The target was the RNA 2',3'-cyclic phosphodiesterase of Acidilobus, modelled with this sequence: MRAFIAVDIDRPELVSKLKELEQELESTRVRMKLVEPENFHITLRFLGEIPDSAVSDIRSGVLPKLRFKPFTLKLSGVGAFPSPNLARVIWVGIVQGFDELKSIRDQLDKLLKDTGIKYESGEEFTPHITIARLKERSNPEVAKFVLEHSSYEVGEMVVNAVRLKKSILTPRGPIYETIAEAHVE

The starting design was a 92-residue minibinder: QEKEKLKKILIELIKLEEKYEEKGGDPGSGSPGSMTEEEYLEYESELIKIVKKYTKKDLESALDYLEKAVNNSGEYFMLFYDLKNIVDEKYN

A model of the two together, with the target as the first chain:
Amino acid sequence: MRAFIAVDIDRPELVSKLKELEQELESTRVRMKLVEPENFHITLRFLGEIPDSAVSDIRSGVLPKLRFKPFTLKLSGVGAFPSPNLARVIWVGIVQGFDELKSIRDQLDKLLKDTGIKYESGEEFTPHITIARLKERSNPEVAKFVLEHSSYEVGEMVVNAVRLKKSILTPRGPIYETIAEAHVE
Amino acid sequence: QEKEKLKKILIELIKLEEKYEEKGGDPGSGSPGSMTEEEYLEYESELIKIVKKYTKKDLESALDYLEKAVNNSGEYFMLFYDLKNIVDEKYN
Repeated sequence: MRAFIAVDIDRPELVSKLKELEQELESTRVRMKLVEPENFHITLRFLGEIPDSAVSDIRSGVLPKLRFKPFTLKLSGVGAFPSPNLARVIWVGIVQGFDELKSIRDQLDKLLKDTGIKYESGEEFTPHITIARLKERSNPEVAKFVLEHSSYEVGEMVVNAVRLKKSILTPRGPIYETIAEAHVE
Repeated sequence: QEKEKLKKILIELIKLEEKYEEKGGDPGSGSPGSMTEEEYLEYESELIKIVKKYTKKDLESALDYLEKAVNNSGEYFMLFYDLKNIVDEKYN
């Protein structure tokens, strides 16, 4: 199965603000695929295609061993990968909770190493919530939108769960299913 | 013959996507999510090299295949649009 480990952005008030931002983004008239409201998340690690034995190892040997306390995640600012002028992906960033997310991701890397699961673990950590993927080259209106919203406040939430997600690609976009979680109080 | 050429093109495209997917996979598209600008430009340069190897007709056959995959399962979403944009720019 195609799998990843993430923090879901599922608080109704945050989902509503992200949807409003997507509606404003449509004013750029660039063709794009908007992220569905049920799919907003921050990816900690993308695992790619993994066997059922790997899923079992994560459920029993990785997620239960994560150590973290509930923390505040504050969402603010629109950005683009790779850059505003070359945008392929439009995202919302964070201004609080980076150190906590990075700590969890570092623990995941250590714990996943013991499972023998192979995944890309060497990249810099840029936590973000993807809101759109462009179907065509970016234009000046997209770059202007990104820059004008660079301090746009979305809101905040308490993070108390880290989840193993299954990604099912469909013609209408991905469906994400929670397979397991690490929950803290 | 035409099926063999299509397979060859698709293998090159998919291998290129896999090479750059290892740098930060995207759960929503089956392609890299957080490439740096330098990594993206390298990817684009290699994609352009593939486009230069094949005829317009051959590239259109590959695009038709990838579009069907996008429409049927969502696979190759970013690869399809990246290739489409380059081919359109070359021939339009």

The site combined aromatic target residues (F46, F81, Y176) with many basic ones (R2, K33, R88, R133, K135, R137). The binder met it with a glycine-rich loop following helix 1, and with helices 2 and 4. Binder E21, D26, D82 and E44 formed salt bridges with target R2, R133, R88 and R137, respectively, and binder E89 also paired with R137. All structures and outcomes here came from computer prediction, and none was measured in an experiment. Each mutant was compared with the parent sequence, meaning the best design up to that point.

The first mutant combined E37->Y and I86->F, and it ranked far worse. Binder E37, in helix 2, had rested against target L86, while binder I86, in helix 4, had only grazed target R137. The mutant could not be placed reliably on the target, so the effects of the two aromatic rings could not be separated.

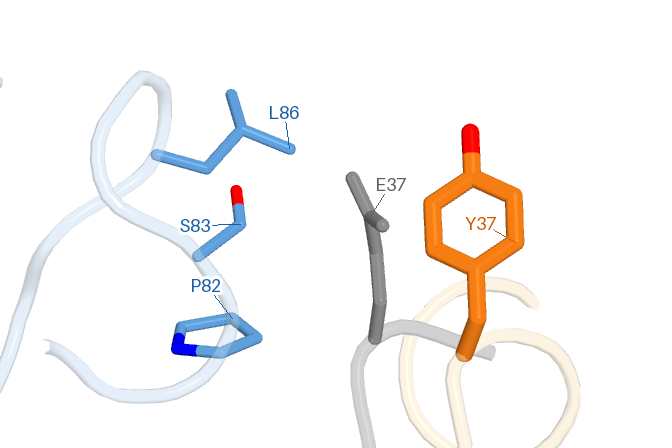
E37->Y near target P82, S83 and L86, with the old side chain in gray, the new one in orange and target residues in blue. Here and below, any dashes link polar atoms that lie close in one sampled model; the text follows the consensus of the predictions, so the two can differ.

G25->P with L41->P gave a large predicted loss. Binder G25 in the loop and L41 in helix 2 had made slight contact with target F46 and L86, respectively. Again no dependable pose emerged. Proline restricts the backbone and lacks the amide hydrogen that a helix needs, so either replacement may have distorted the binder.

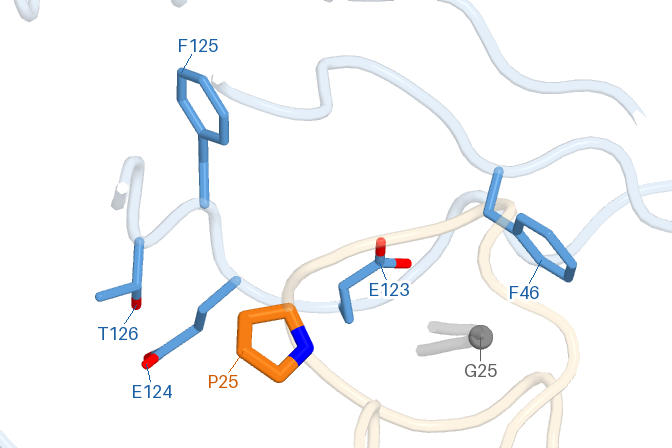
G25->P, laid onto the parent's pose, with target F46 and E123 to T126.

With M78->F alone, predicted binding was stronger. The methionine in helix 4 had lain against target R88. Phenylalanine kept that contact and reached V89 and R133, while neighboring binder F77 gained contacts with target R133 and L134. A flat ring can lie against both valine and the long side chain of arginine, which probably suited this patch. The mutant became the parent sequence.

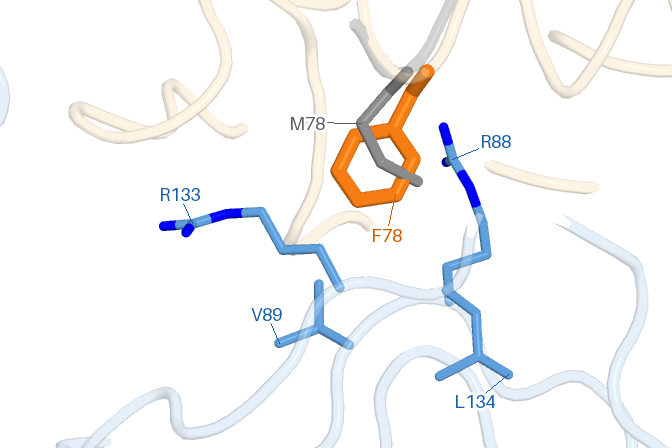
M78->F among target R88, V89, R133 and L134.

The pair S34->N and E75->Q ranked better. Binder position 34 leaned on target F81 before and after, and position 75 stayed at the fringe of target L169. Both loop replacements were conservative, although the second removed a negative charge. The contacts did not explain the gain, and both were carried forward.

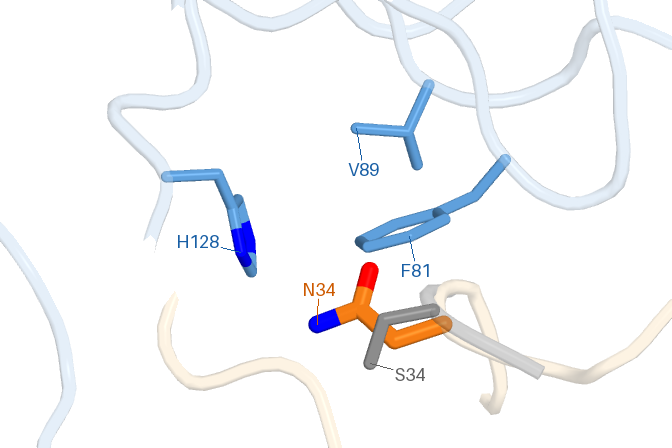
S34->N with target F81, V89 and H128.

A mutant carrying E22->R and N72->I was inferior by the score. Binder position 22, in helix 1, remained in marginal contact with target E120 despite the charge reversal. In helix 3, isoleucine brushed target T170 as well as P171, which asparagine had already skimmed. These small differences offered no clear cause, and the parent sequence was kept.

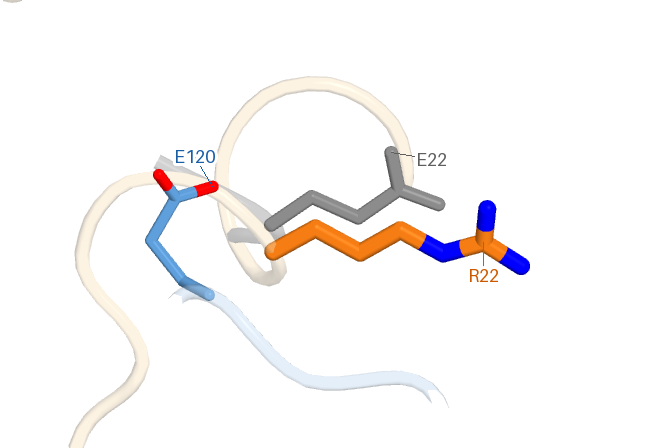
E22->R beside target E120.

Predicted binding was much weaker after N34->V and Y81->K. Binder N34 had sat against target F81, and binder Y81, in helix 4, against target K135. No trustworthy pose remained. Removing the ring that lay along K135 may have been costly, and lysine could have been repelled there, but the valine may also have contributed.

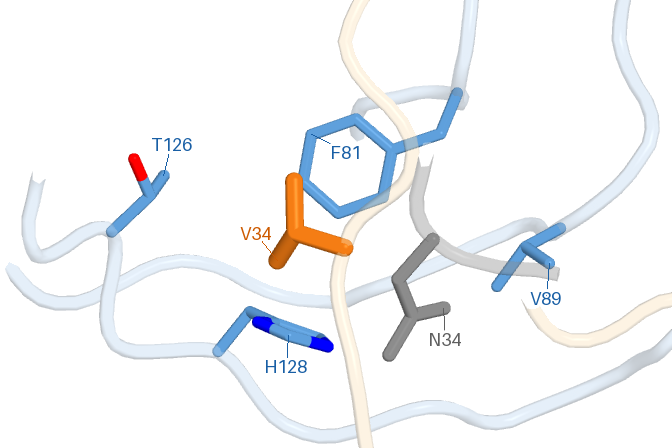
N34->V with target F81, V89, T126 and H128.

Introducing G25->D and E89->R produced a predicted loss. The aspartate made only glancing contacts with target T43, F46 and H128. In helix 4, E89 had formed a salt bridge with target R137, whereas arginine put two positive charges side by side, and binder N85 also lost its packing there. Binder P27 gained contacts with target R2 and Y176. Repulsion was a plausible cause, as was the loss of glycine's flexibility.

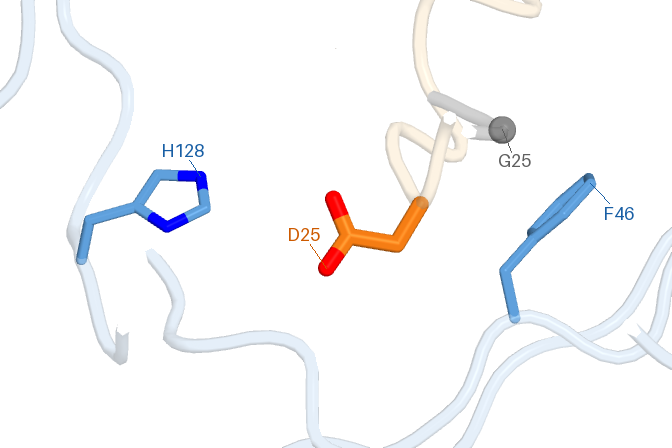
G25->D near target F46 and H128.

P32->W together with N72->I ranked worse. The backbone of binder P32 had hydrogen-bonded to target R88, but tryptophan found no lasting partner, and I72 merely skirted target L169 to P171. Binder D26 lost its bonds to target R2 and R133, and binder P27 its bond to target S167. The loop had apparently shifted, and new contacts from binder E37 to target P82 and S83 did not compensate.

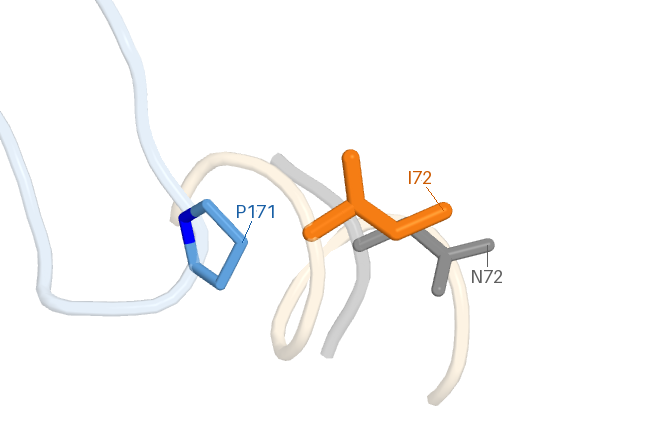
N72->I beside target P171.

The replacements E21->R and P27->S weakened predicted binding. Arginine in helix 1 gave up the salt bridge with target R2 and gained no steady contact. Serine made a backbone hydrogen bond to target R133, but lacked proline's packing on F4 and F46 and its bond to S167. Binder D26 also lost its hydrogen bond to target R2. Either replacement could have accounted for the result.

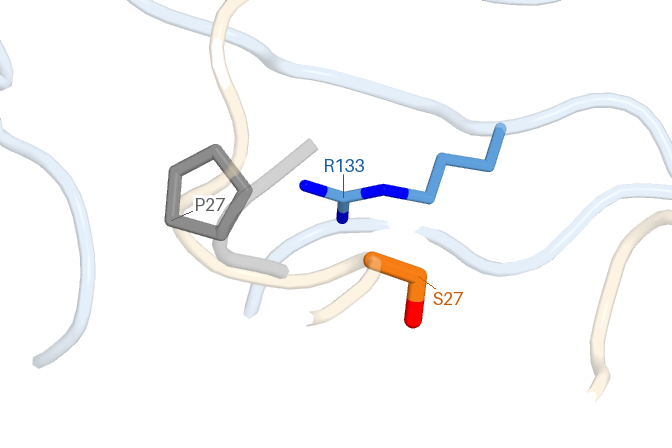
P27->S near target R133, with the old binder laid onto the new pose.

For G24->L with S31->A, the outcome was a large predicted gain. Neither binder position had held a steady contact before. Leucine, at the end of helix 1, now lightly touched target R88 and V89, and alanine in the loop settled against target F46. Binder E21 and E22 also came to rest on F46, although E22 approached the like-charged target E123. Binder D26 lost its bonds to target R2 and R133, and binder P27 left target F4.

The loop thus seemed to have rearranged around F46, trading polar bonds for packing. Alanine's methyl group suits an aromatic face, and leucine favors a helix more than glycine does, but neither replacement was tested alone. This mutant became the parent sequence.

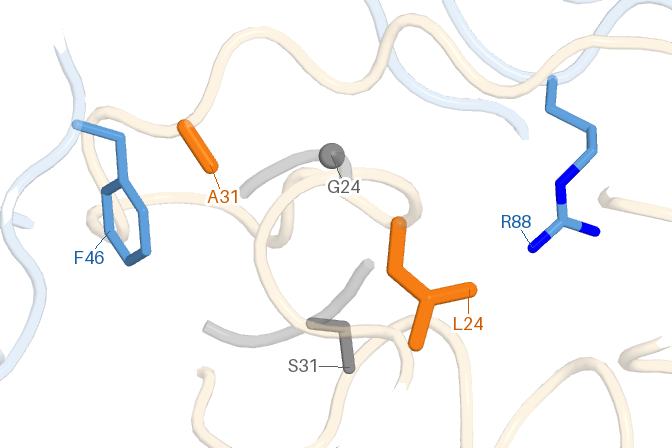
G24->L and S31->A with target F46 and R88, with the old binder laid onto the new pose.

Two replacements in helix 4, Y81->E and I86->H, made a mutant that was inferior by the score. Glutamate stayed against target K135 and added a salt bridge with R31, while histidine, like isoleucine, scarcely reached target R137. Binder Y40 lost a hydrogen bond to R137. An added charge pair therefore did not guarantee a gain, perhaps because tyrosine's broad ring mattered more.

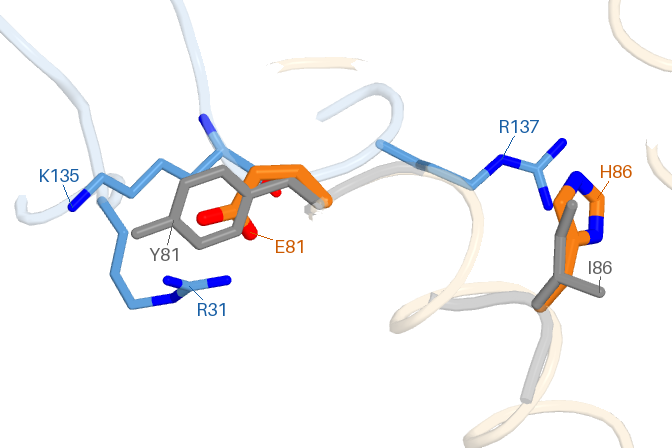
Y81->E and I86->H with target R31, K135 and R137.

The single replacement N72->E ranked far worse. Asparagine had just touched target T170 and P171, and glutamate just touched P171. The larger changes lay elsewhere: binder G28 and Y40 lost hydrogen bonds to target Y176 and R137, respectively, and binder F77 left target K33. Binder S29 and Q75 gained packing on target F46 and L169. The local contacts could not explain so large a loss, which suggested an indirect effect on the binder's shape or seating.

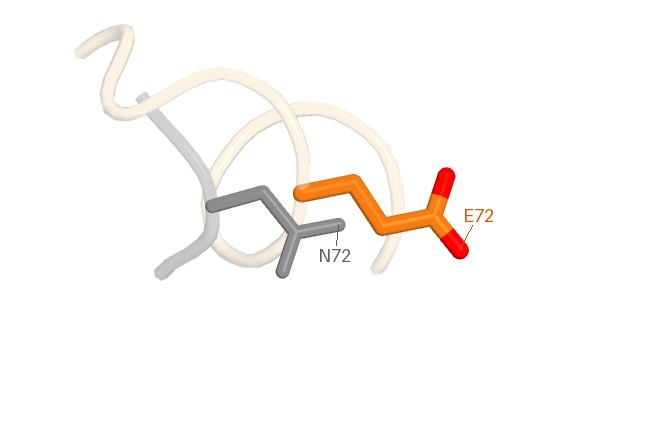
N72->E, with no target residue close enough to be drawn.

Combining E21->R and A31->E left predicted binding much weaker. Binder position 21 lost both its salt bridge with target R2 and its packing on F46. Glutamate at position 31 still lay against F46, but it placed a longer, charged side chain on a nonpolar ring. Both changes may have hurt, even though binder E22 was no longer close to target E123.

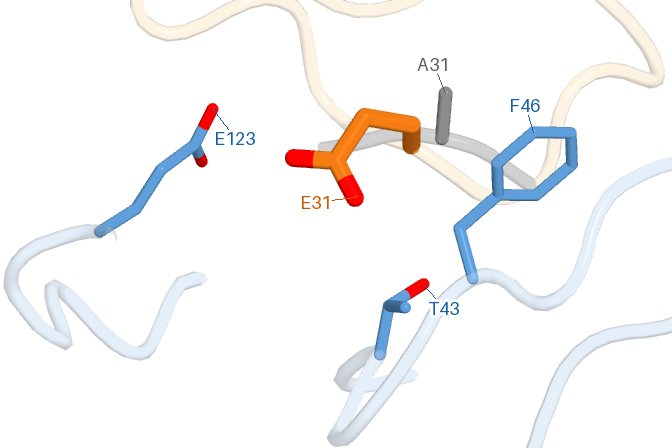
A31->E with target T43, F46 and E123.

G28->F with N85->Y resulted in a predicted loss. In the loop, phenylalanine spread over target R2 and S167 to L169 and kept the backbone hydrogen bond to S167, while the bond to Y176 passed to binder P27. In helix 4, tyrosine packed against target R137, which asparagine had only grazed, but binder E89 lost its packing and salt bridge there. The added bulk may have cost more in displaced contacts than it supplied.

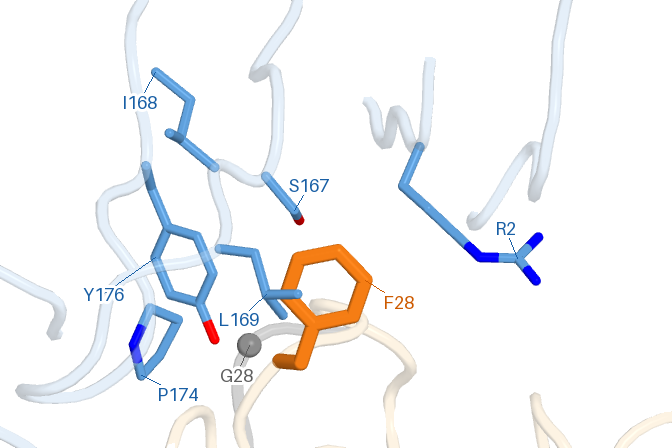
G28->F with target R2, S167, I168, L169, P174 and Y176.

The mutant with E22->D and A31->L was far inferior by the score. The shorter aspartate lost contact with target F46 and lay near the like-charged E120. Leucine still met F46, but binder E21 lost its contacts with target R2 and F46, and binder P32 its backbone hydrogen bond to target H128. As with glutamate, a larger residue at position 31 may have crowded the loop, although neither was tested alone.

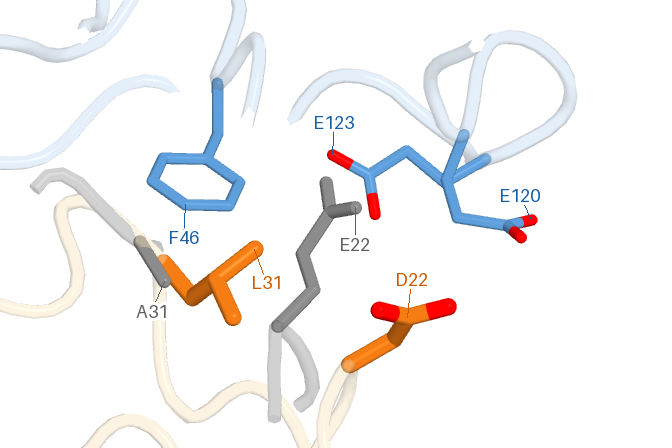
E22->D and A31->L with target F46, E120 and E123.

The best design carried G24->L, S31->A, S34->N, E75->Q and M78->F. It ranked far better than the start, and its interface was predicted with confidence: QEKEKLKKILIELIKLEEKYEEKLGDPGSGAPGNMTEEEYLEYESELIKIVKKYTKKDLESALDYLEKAVNNSGQYFFLFYDLKNIVDEKYN

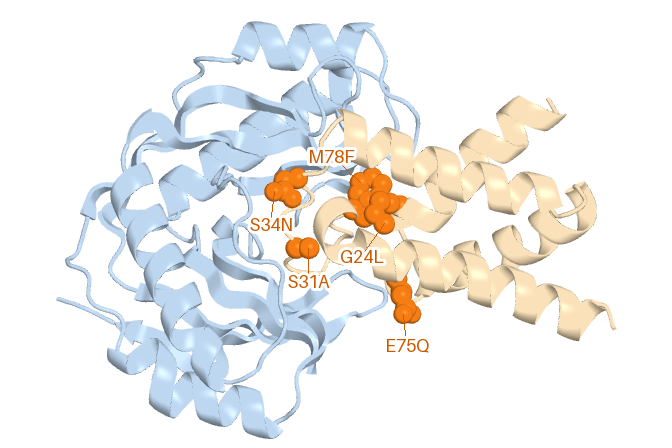
The final complex, with the target in pale blue, the binder in pale orange and the side chains that differ from the start as orange spheres.

The predictions favored aromatic residues on binder helix 4: F78 against target R88, V89 and R133, F77 against K33 and R133 to K135, and Y81 along K135. Of these, only F78 was tested singly. They also favored acidic partners for the target's arginines, with binder E21 at R2, D82 at R88, and E44 and E89 at R137. Around target F46, the preferred binder had a small alanine at position 31, glutamates at 21 and 22, and leucine at 24. Its loop glycines 25, 28 and 30 and P32 made backbone hydrogen bonds to the target, while binder N34 and E37 covered target F81 to L86.

The predictions disfavored mutants with positive charges facing the target's basic residues, larger side chains at binder positions 25, 28, 31 and 32, or proline within helix 2, although that evidence came from paired replacements. They also favored keeping binder N72, despite its slight contact with the target.